Scientist: What is the target?

Colleague: It is a Bacillaceae protein containing an Activator of Hsp90 ATPase homologue 1/2-like C-terminal domain. The site spans several strands, a helical stretch and nearby loops. The structures and outcomes we discuss come from a structural model, so they are plausible predictions that no measurement has confirmed.

Scientist: The target sequence is MMEKQGSLPEIRKTIIVDAPIEKVWEAVSTSDGIAGWWMPSTFEPILGKEFILHAGPYGDSPCKVTELIPYDRVGFDWGKDWHMSFELQQLAGDRTEFALVIPAGIMRE

The starting binder, a nanobody, is QVQLQESGGGLVQAGGSLRLSCAVSGIIFGYAFMYWYRQAPGKQRELVAIIAPGGLTGYADSAKGRFTISRDNTKNTVYLQMDNLKPEDTAVYYCNALANFRDYWGQGTQVTVSS

Co-folded model of the target and the binder:
């Protein structure tokens, strides 16, 4: 019986934030917000907009906004091969579920 | 090669404190998301704490108010300060990094809290 080659699973990192969805959305959908918890960028919340993630002395990464649904999700292509999204879900008690998602891929040998 | 090395585990009395460390190499540490997870015998691995590259932190409900995650980017190290420990905190604690679109795990360090 032939075994499958390996594959890269989806990466989904989920946490509950003690803030209403409007605050969390601002944090993931503006350049100042993203800089506060992740890294500096020229992000703009415009579907199809190209932007740069600034990794300091290691260079800049070109990105393109590919998903934008207010209060629900924002996603972008990172370079040629990678995709990342931030997904939000309103919870009771002015809390928000936040997920960082990298889709599954195929790994060989 | 990416390496994550946990330290600081051990045996402690209930109500006591421990500080875990995780030294990281092989990634651009300042741009990595860092996590602590734990796994008790017979249970699923669960998230304890997250610290984002910019320093924003998050905690599981079981850890809030007792545990503090922090990072020192000059030492490429993430920490978990655990205070007011309870027997229910007994587990193997794992350092985890999300970097370069890959999930990297340490070997784990045992924390045992006796009553």
């Amino acid at each position: 019986m032939m075994e499958k080659q390996g594959s890269l699973p989806e990466i989904r990192k989920t946490i509950i934030v003690d803030a209403p969805i409007e605050k969390v959305w601002e944090a993931v959908s503006t350049s100042d917000g993203i800089a506060g918890w992740w890294m500096p960028s020229t992000f703009e919340p415009i579907l199809g907009k190209e932007f740069i993630l600034h990794a300091g002395p290691y260079g800049d990464s070109p990105c393109k906004v590919t998903e934008l649904i207010p209060y629900d999700r924002v996603g972008f292509d990172w370079g040629k091969d990678w995709h990342m999204s931030f997904e939000l879900q309103q919870l009771a008690g002015d809390r928000t579920e936040f997920a960082l998602v990298i889709p599954a891929g195929i790994m060989r040998e | 090669q990416v390496q994550l090395q946990e330290s600081g585990g051990g045996l402690v009395q209930a109500g006591g404190s421990l500080r875990l460390s995780c030294a990281v190499s092989g990634i651009i540490f300042g741009y990595a998301f860092m996590y602590w997870y734990r796994q008790a015998p017979g249970k699923q691995r669960e998230l304890v704490a997250i610290i984002a590259p910019g320093g924003l932190t998050g905690y599981a409900d079981s850890a809030k108010g007792r545990f503090t995650i922090s990072r020192d980017n000059t030492k490429n190290t993430v920490y978990l300060q655990m205070d007011n420990l309870k027997p229910e905190d007994t587990a193997v604690y794992y350092c985890n990094a999300l970097a370069n679109f890959r999930d990297y795990w340490g070997q784990g360090t045992q924390v045992t809290v006796s009553s």

Numbering is sequential along each chain. The first candidate swaps F to R at position 33 in CDR1 and D to R at 103 in CDR3. What happens?

Colleague: Predicted affinity is far lower, with no reliable pose. Binder F33 originally rests against target W37, W38 and L100, while D103 touches target I11 and forms a salt bridge with K13. Arginines would put positive charge beside both a hydrophobic patch and a lysine, so either could be responsible.

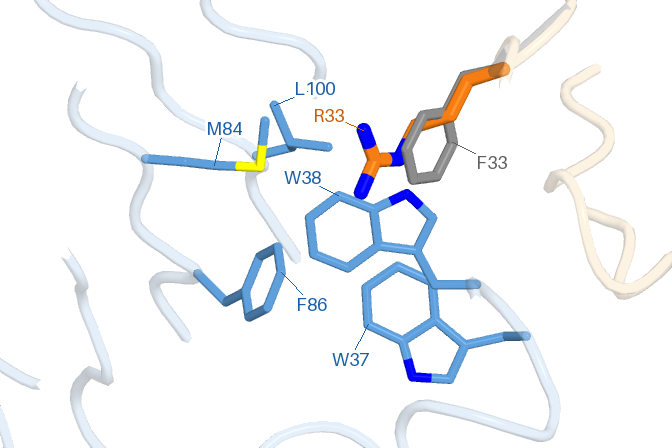
F to R at 33 near target W37, W38 and L100, with the old side chain gray, the new one orange and target residues blue. Here and below, any dashes link polar atoms that lie close in one sampled model; the text follows the consensus of the predictions, so the two can differ.

Scientist: What about I to L at 28 in CDR1, with G to K at 54 in CDR2?

Colleague: Predicted affinity holds steady, so the starting design remains the incumbent, our best so far. The leucine keeps contact with target Y58 and adds P57. Where glycine grazes target W37, lysine lies against it and hydrogen-bonds to the backbone of A35, but these additions bring no net gain.

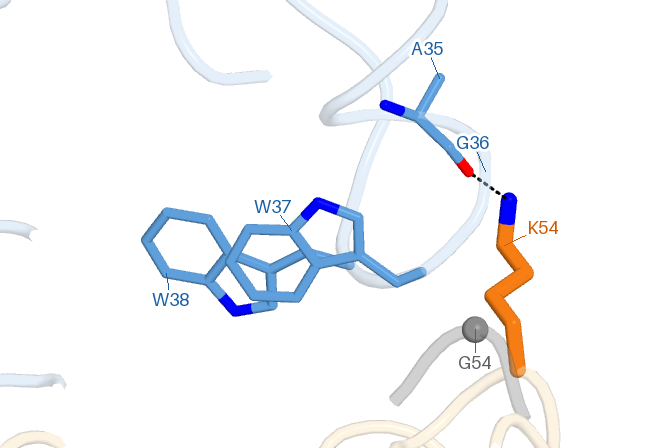
G to K at 54 beside target A35 and W37.

Scientist: Y to F at 35 in CDR1, G to I at 58 in CDR2, and N to G at 100 in CDR3?

Colleague: Predicted affinity increases, and all three swaps enter the incumbent. Isoleucine gives a real hydrophobic contact with target I15, which glycine only brushes. Either ring at 35 meets target K13, and neither residue at binder position 100 has a lasting contact. The I15 contact is a plausible cause, though it isn't isolated.

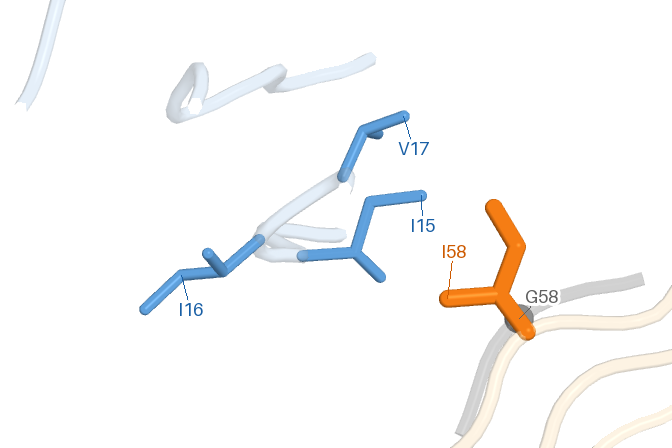
G to I at 58 beside target I15, I16 and V17.

Scientist: A to Q at 52 and G to D at 54, both in CDR2?

Colleague: The pair is predicted to diminish binding greatly, and the model cannot place the binder with confidence. Both original residues just skim target W37. Larger polar groups may be hard to accommodate there, although lysine is tolerated at 54.

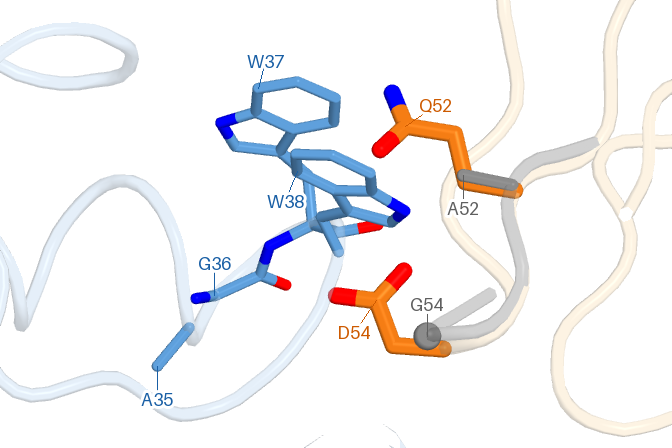
A to Q at 52 and G to D at 54 near target G36, W37 and W38.

Scientist: F to W at 33, F to D at 35, and F to Y at 101 in CDR3?

Colleague: Predicted affinity decreases sharply, and the pose shifts. The aspartate gains a salt bridge with target K13, but the tryptophan trades target W38 for L100. Binder F101 sits among target W78, W82, M84 and I102; tyrosine loses W78 and M84 and reaches L8, D81 and M107. No single swap can be blamed.

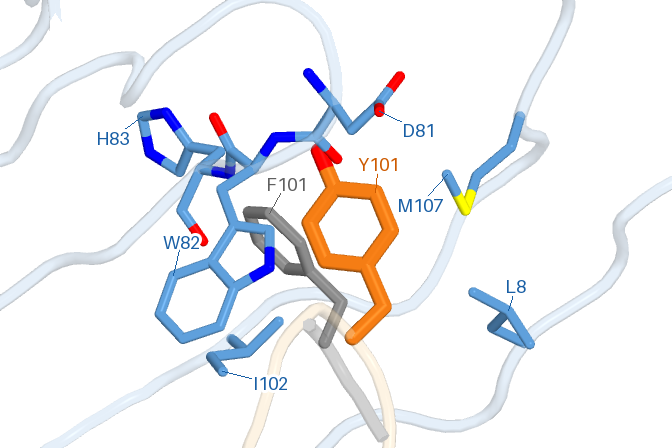
F to Y at 101 among target L8, D81, W82, I102 and M107.

Scientist: Suppose F to Y at 101 comes with F to M at 33.

Colleague: Predicted affinity is about the same, and the incumbent stays. Methionine, flexible and hydrophobic, preserves the contacts with target W37 and W38. Tyrosine retains only target W82, and the contacts don't explain why that costs so little.

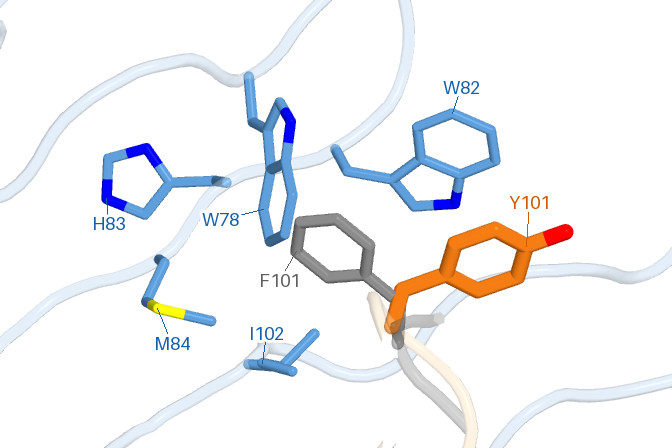
F to Y at 101 near target W78, W82 and M84.

Scientist: F to E at 35, G to F at 54, and F to M at 101?

Colleague: This candidate's predicted affinity is much lower. Methionine keeps the old ring's target partners and adds H83, while the new phenylalanine reaches target W38, M39 and P40. Glutamate forms a salt bridge with target K13. An acid at 35 is again a suspect, but it has company.

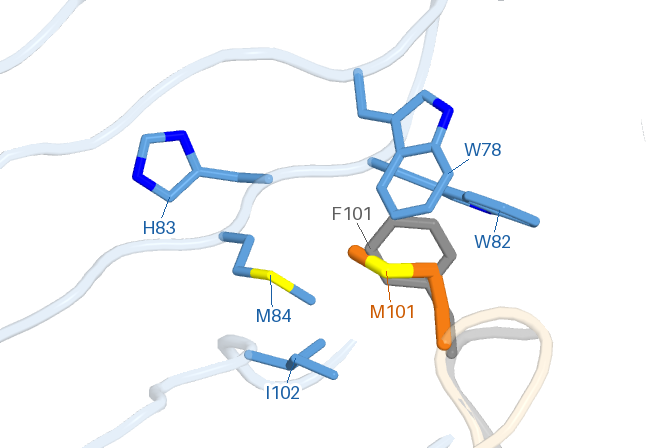
F to M at 101 among target W78, W82, H83, M84 and I102.

Scientist: D to A at 103 alone?

Colleague: Predicted affinity decreases steeply, and no dependable pose emerges. Alanine cannot replace the aspartate's salt bridge with target K13, which suggests that this charge pair helps anchor CDR3.

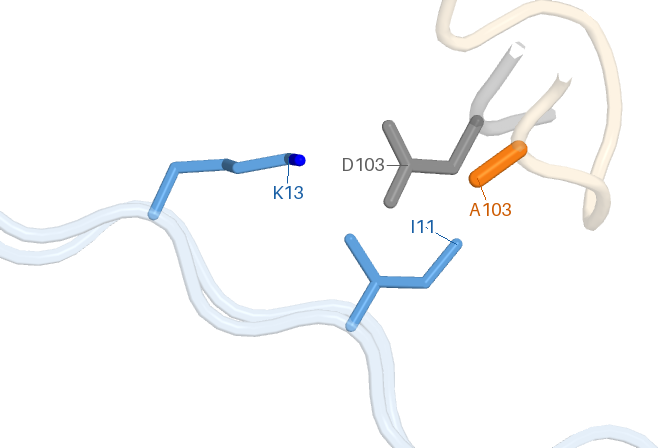
D to A at 103 beside target I11 and K13.

Scientist: L to K at 56, in CDR2?

Colleague: That is predicted to diminish binding severely. The incumbent's leucine only grazes target W37, whereas lysine lies against W37 and W38. However, framework residue D61 loses its salt bridge with target R95. That loss, or the cost of putting a charge against these rings, may outweigh the added contact.

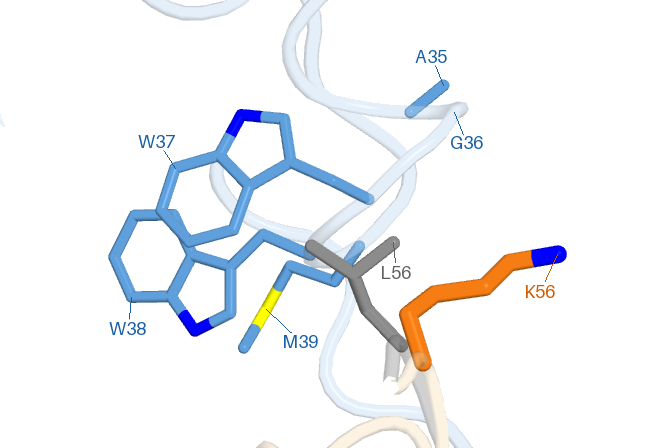
L to K at 56 beside target W37 and W38.

Scientist: F to L at 33, F to Y at 35, and L to F at 98 in CDR3?

Colleague: Predicted affinity is far lower. Leucine at 33 loses target W38 and hardly reaches W37, while tyrosine still meets K13. At 98, the ring keeps target L100 and I102 but exchanges I11 for K13 and M84. Either hydrophobic contact may fit less well.

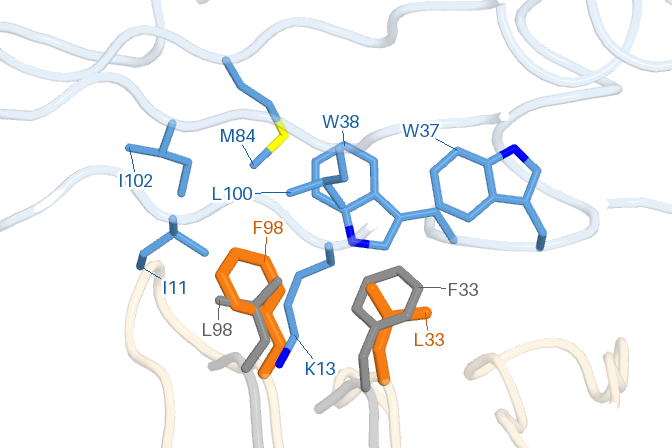
L to F at 98 and F to L at 33 near target I11, W37, W38 and L100.

Scientist: L to I at 98 with R to G at 102, also in CDR3?

Colleague: Together they are predicted to diminish binding substantially. Isoleucine keeps target I11 and adds K13 but loses L100 and I102, perhaps because it branches closer to the backbone. Glycine gives up the arginine's hydrogen bond to the backbone of target R108, and binder F101 loses target M84.

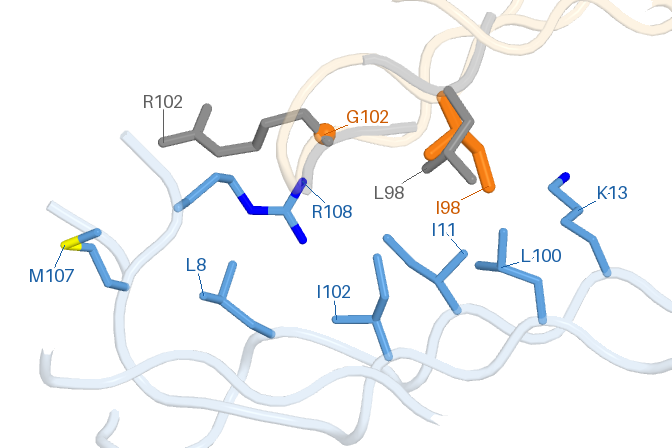
L to I at 98 and R to G at 102 near target I11, L100, I102 and R108.

Scientist: D to T at 103?

Colleague: Predicted affinity is much lower. Threonine still touches target I11, but the salt bridge with K13 is gone. Binder Y37 gains a hydrogen bond to that lysine, apparently a poor substitute for an opposite charge.

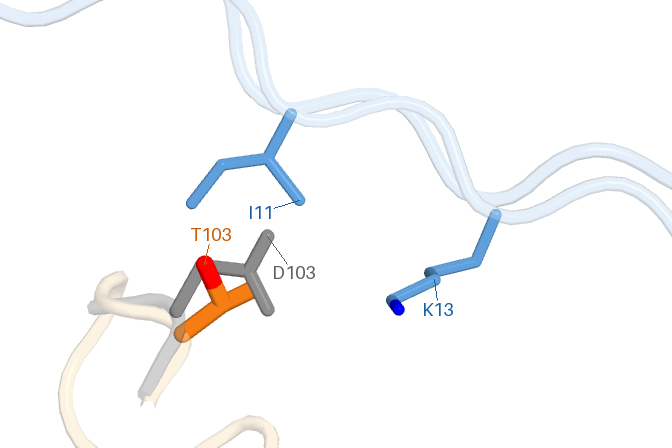
D to T at 103 beside target I11 and K13.

Scientist: F to Y at 35 and L to F at 98, leaving 33 alone?

Colleague: Predicted affinity decreases greatly, with the pose left uncertain. The earlier loss therefore doesn't require the swap at 33. Tyrosine is the starting residue at 35, so I suspect the ring at 98 fits poorly where leucine nestles among target I11, L100 and I102.

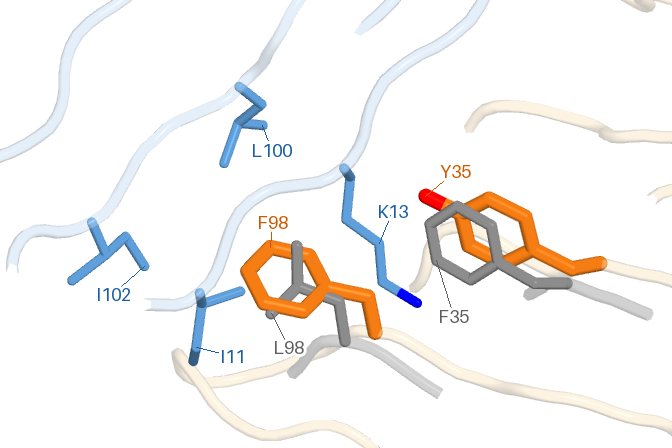
L to F at 98 and F to Y at 35 near target I11, K13, L100 and I102.

Scientist: G to K at 54 with R to F at 102?

Colleague: This pair is predicted to boost binding, and both join the incumbent. Lysine extends along target G36 and W37, where glycine offers little. Phenylalanine trades the hydrogen bond to target R108 for aromatic contact with W82. The lysine's earlier neutral pairing points toward the phenylalanine, without proving it.

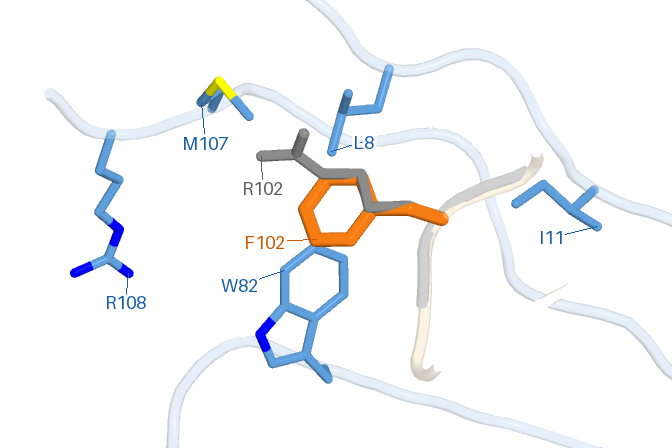
R to F at 102 near target W82 and R108.

Scientist: F to D at 35 on its own?

Colleague: Predicted affinity is far lower, despite a new salt bridge with target K13. Every candidate with an acid here fares this way. The ring probably covers the lysine's hydrocarbon stem, whereas an acid pays heavily for shedding water.

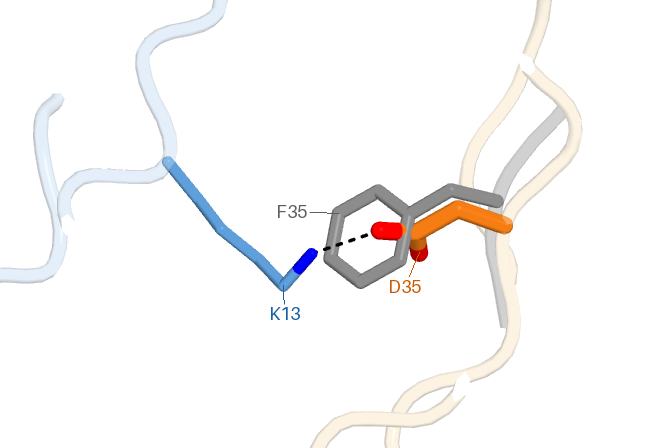
F to D at 35 beside target K13.

Scientist: And F to Y at 35 on its own?

Colleague: Predicted affinity is essentially unchanged, so phenylalanine stays. Both rings lie against target K13, and the hydroxyl seems unimportant. That strengthens the case against phenylalanine at 98.

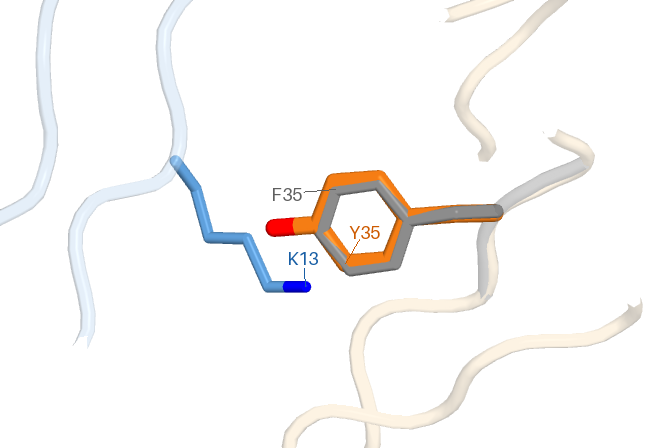
F to Y at 35 beside target K13.

Scientist: I to W at 50, in CDR2?

Colleague: Predicted affinity stays about level, and the incumbent stands. Tryptophan contacts target I15 as isoleucine does, and binder A52 and L56 settle against target W37. The bulk seems tolerated but unrewarded.

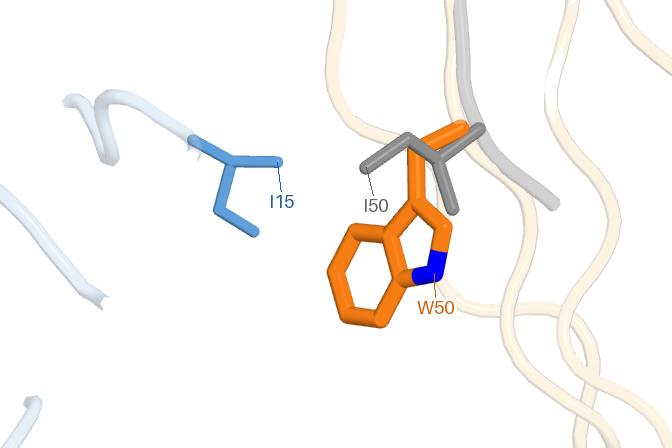
I to W at 50 beside target I15.

Scientist: P to L at 53 in CDR2, with D to I at 103?

Colleague: Predicted affinity decreases sharply, and no convincing pose is found. The proline only brushes target W37 and W38, though it may shape its loop. Isoleucine cannot pair with the charge of target K13, a loss that could suffice, judging by the other swaps at 103.

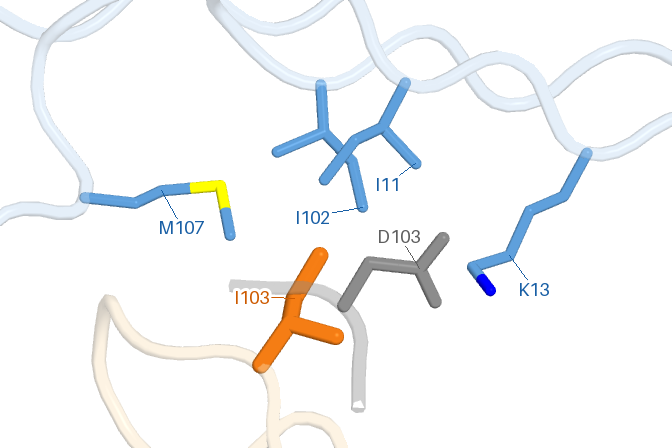
D to I at 103 beside target I11 and K13.

Scientist: I to V at 50?

Colleague: Predicted affinity is higher, and valine enters the incumbent. It keeps the contact with target I15, while binder A52 and L56 close against target W37. A smaller side chain may let CDR2 seat better, but tryptophan gains those contacts too, so they don't explain the improvement.

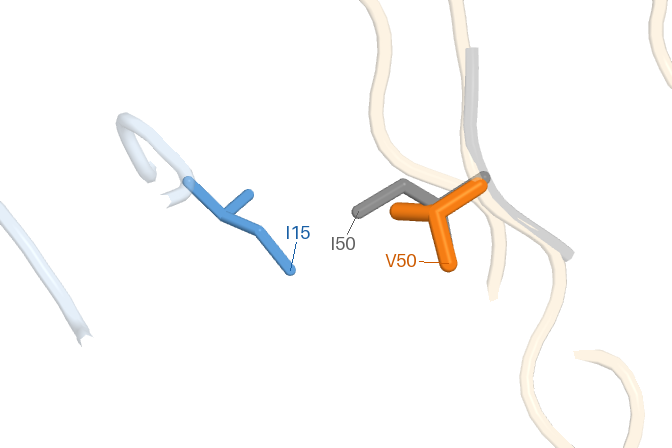
I to V at 50 beside target I15.

Scientist: Which design is best overall?

Colleague: The best is QVQLQESGGGLVQAGGSLRLSCAVSGIIFGYAFMFWYRQAPGKQRELVAVIAPKGLTIYADSAKGRFTISRDNTKNTVYLQMDNLKPEDTAVYYCNALAGFFDYWGQGTQVTVSS

It carries F35, V50, K54, I58, G100 and F102. Its predicted affinity is far higher than the starting design's, and its modelled interface is confident.

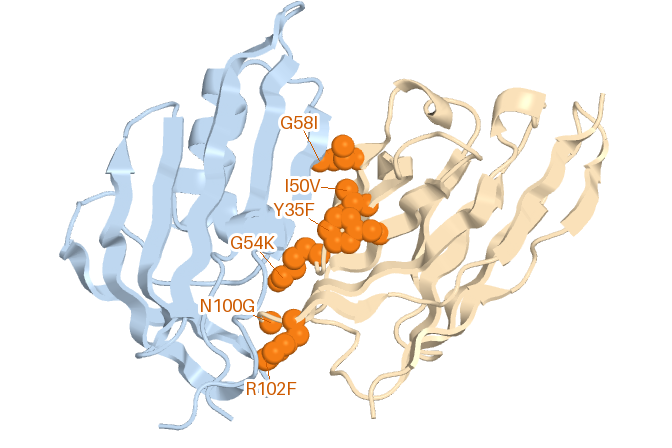
The final complex, with the target pale blue, the binder pale orange and side chains that differ from the start as orange spheres.

Scientist: So what does this target want from a binder?

Colleague: The predictions favor hydrophobic coverage around a well-placed charge pair. Target K13 is best met by aspartate at binder position 103 and an aromatic ring at 35. Target I15 suits valine at 50 and probably isoleucine at 58. Leucine at 98 fits against target I11 and L100, and phenylalanines at 101 and 102 cover the patch around target W82. Target W37 and W38 accept phenylalanine or methionine at 33, with lysine at 54 alongside. In the framework, binder D61 and K64 pair with target R95 and D18, though neither is varied.

The predictions disfavor losing the acid at 103, adding one at 35, placing lysine at 56 and, less certainly, replacing leucine at 98. An extra contact, even a salt bridge, is no guarantee of higher predicted affinity.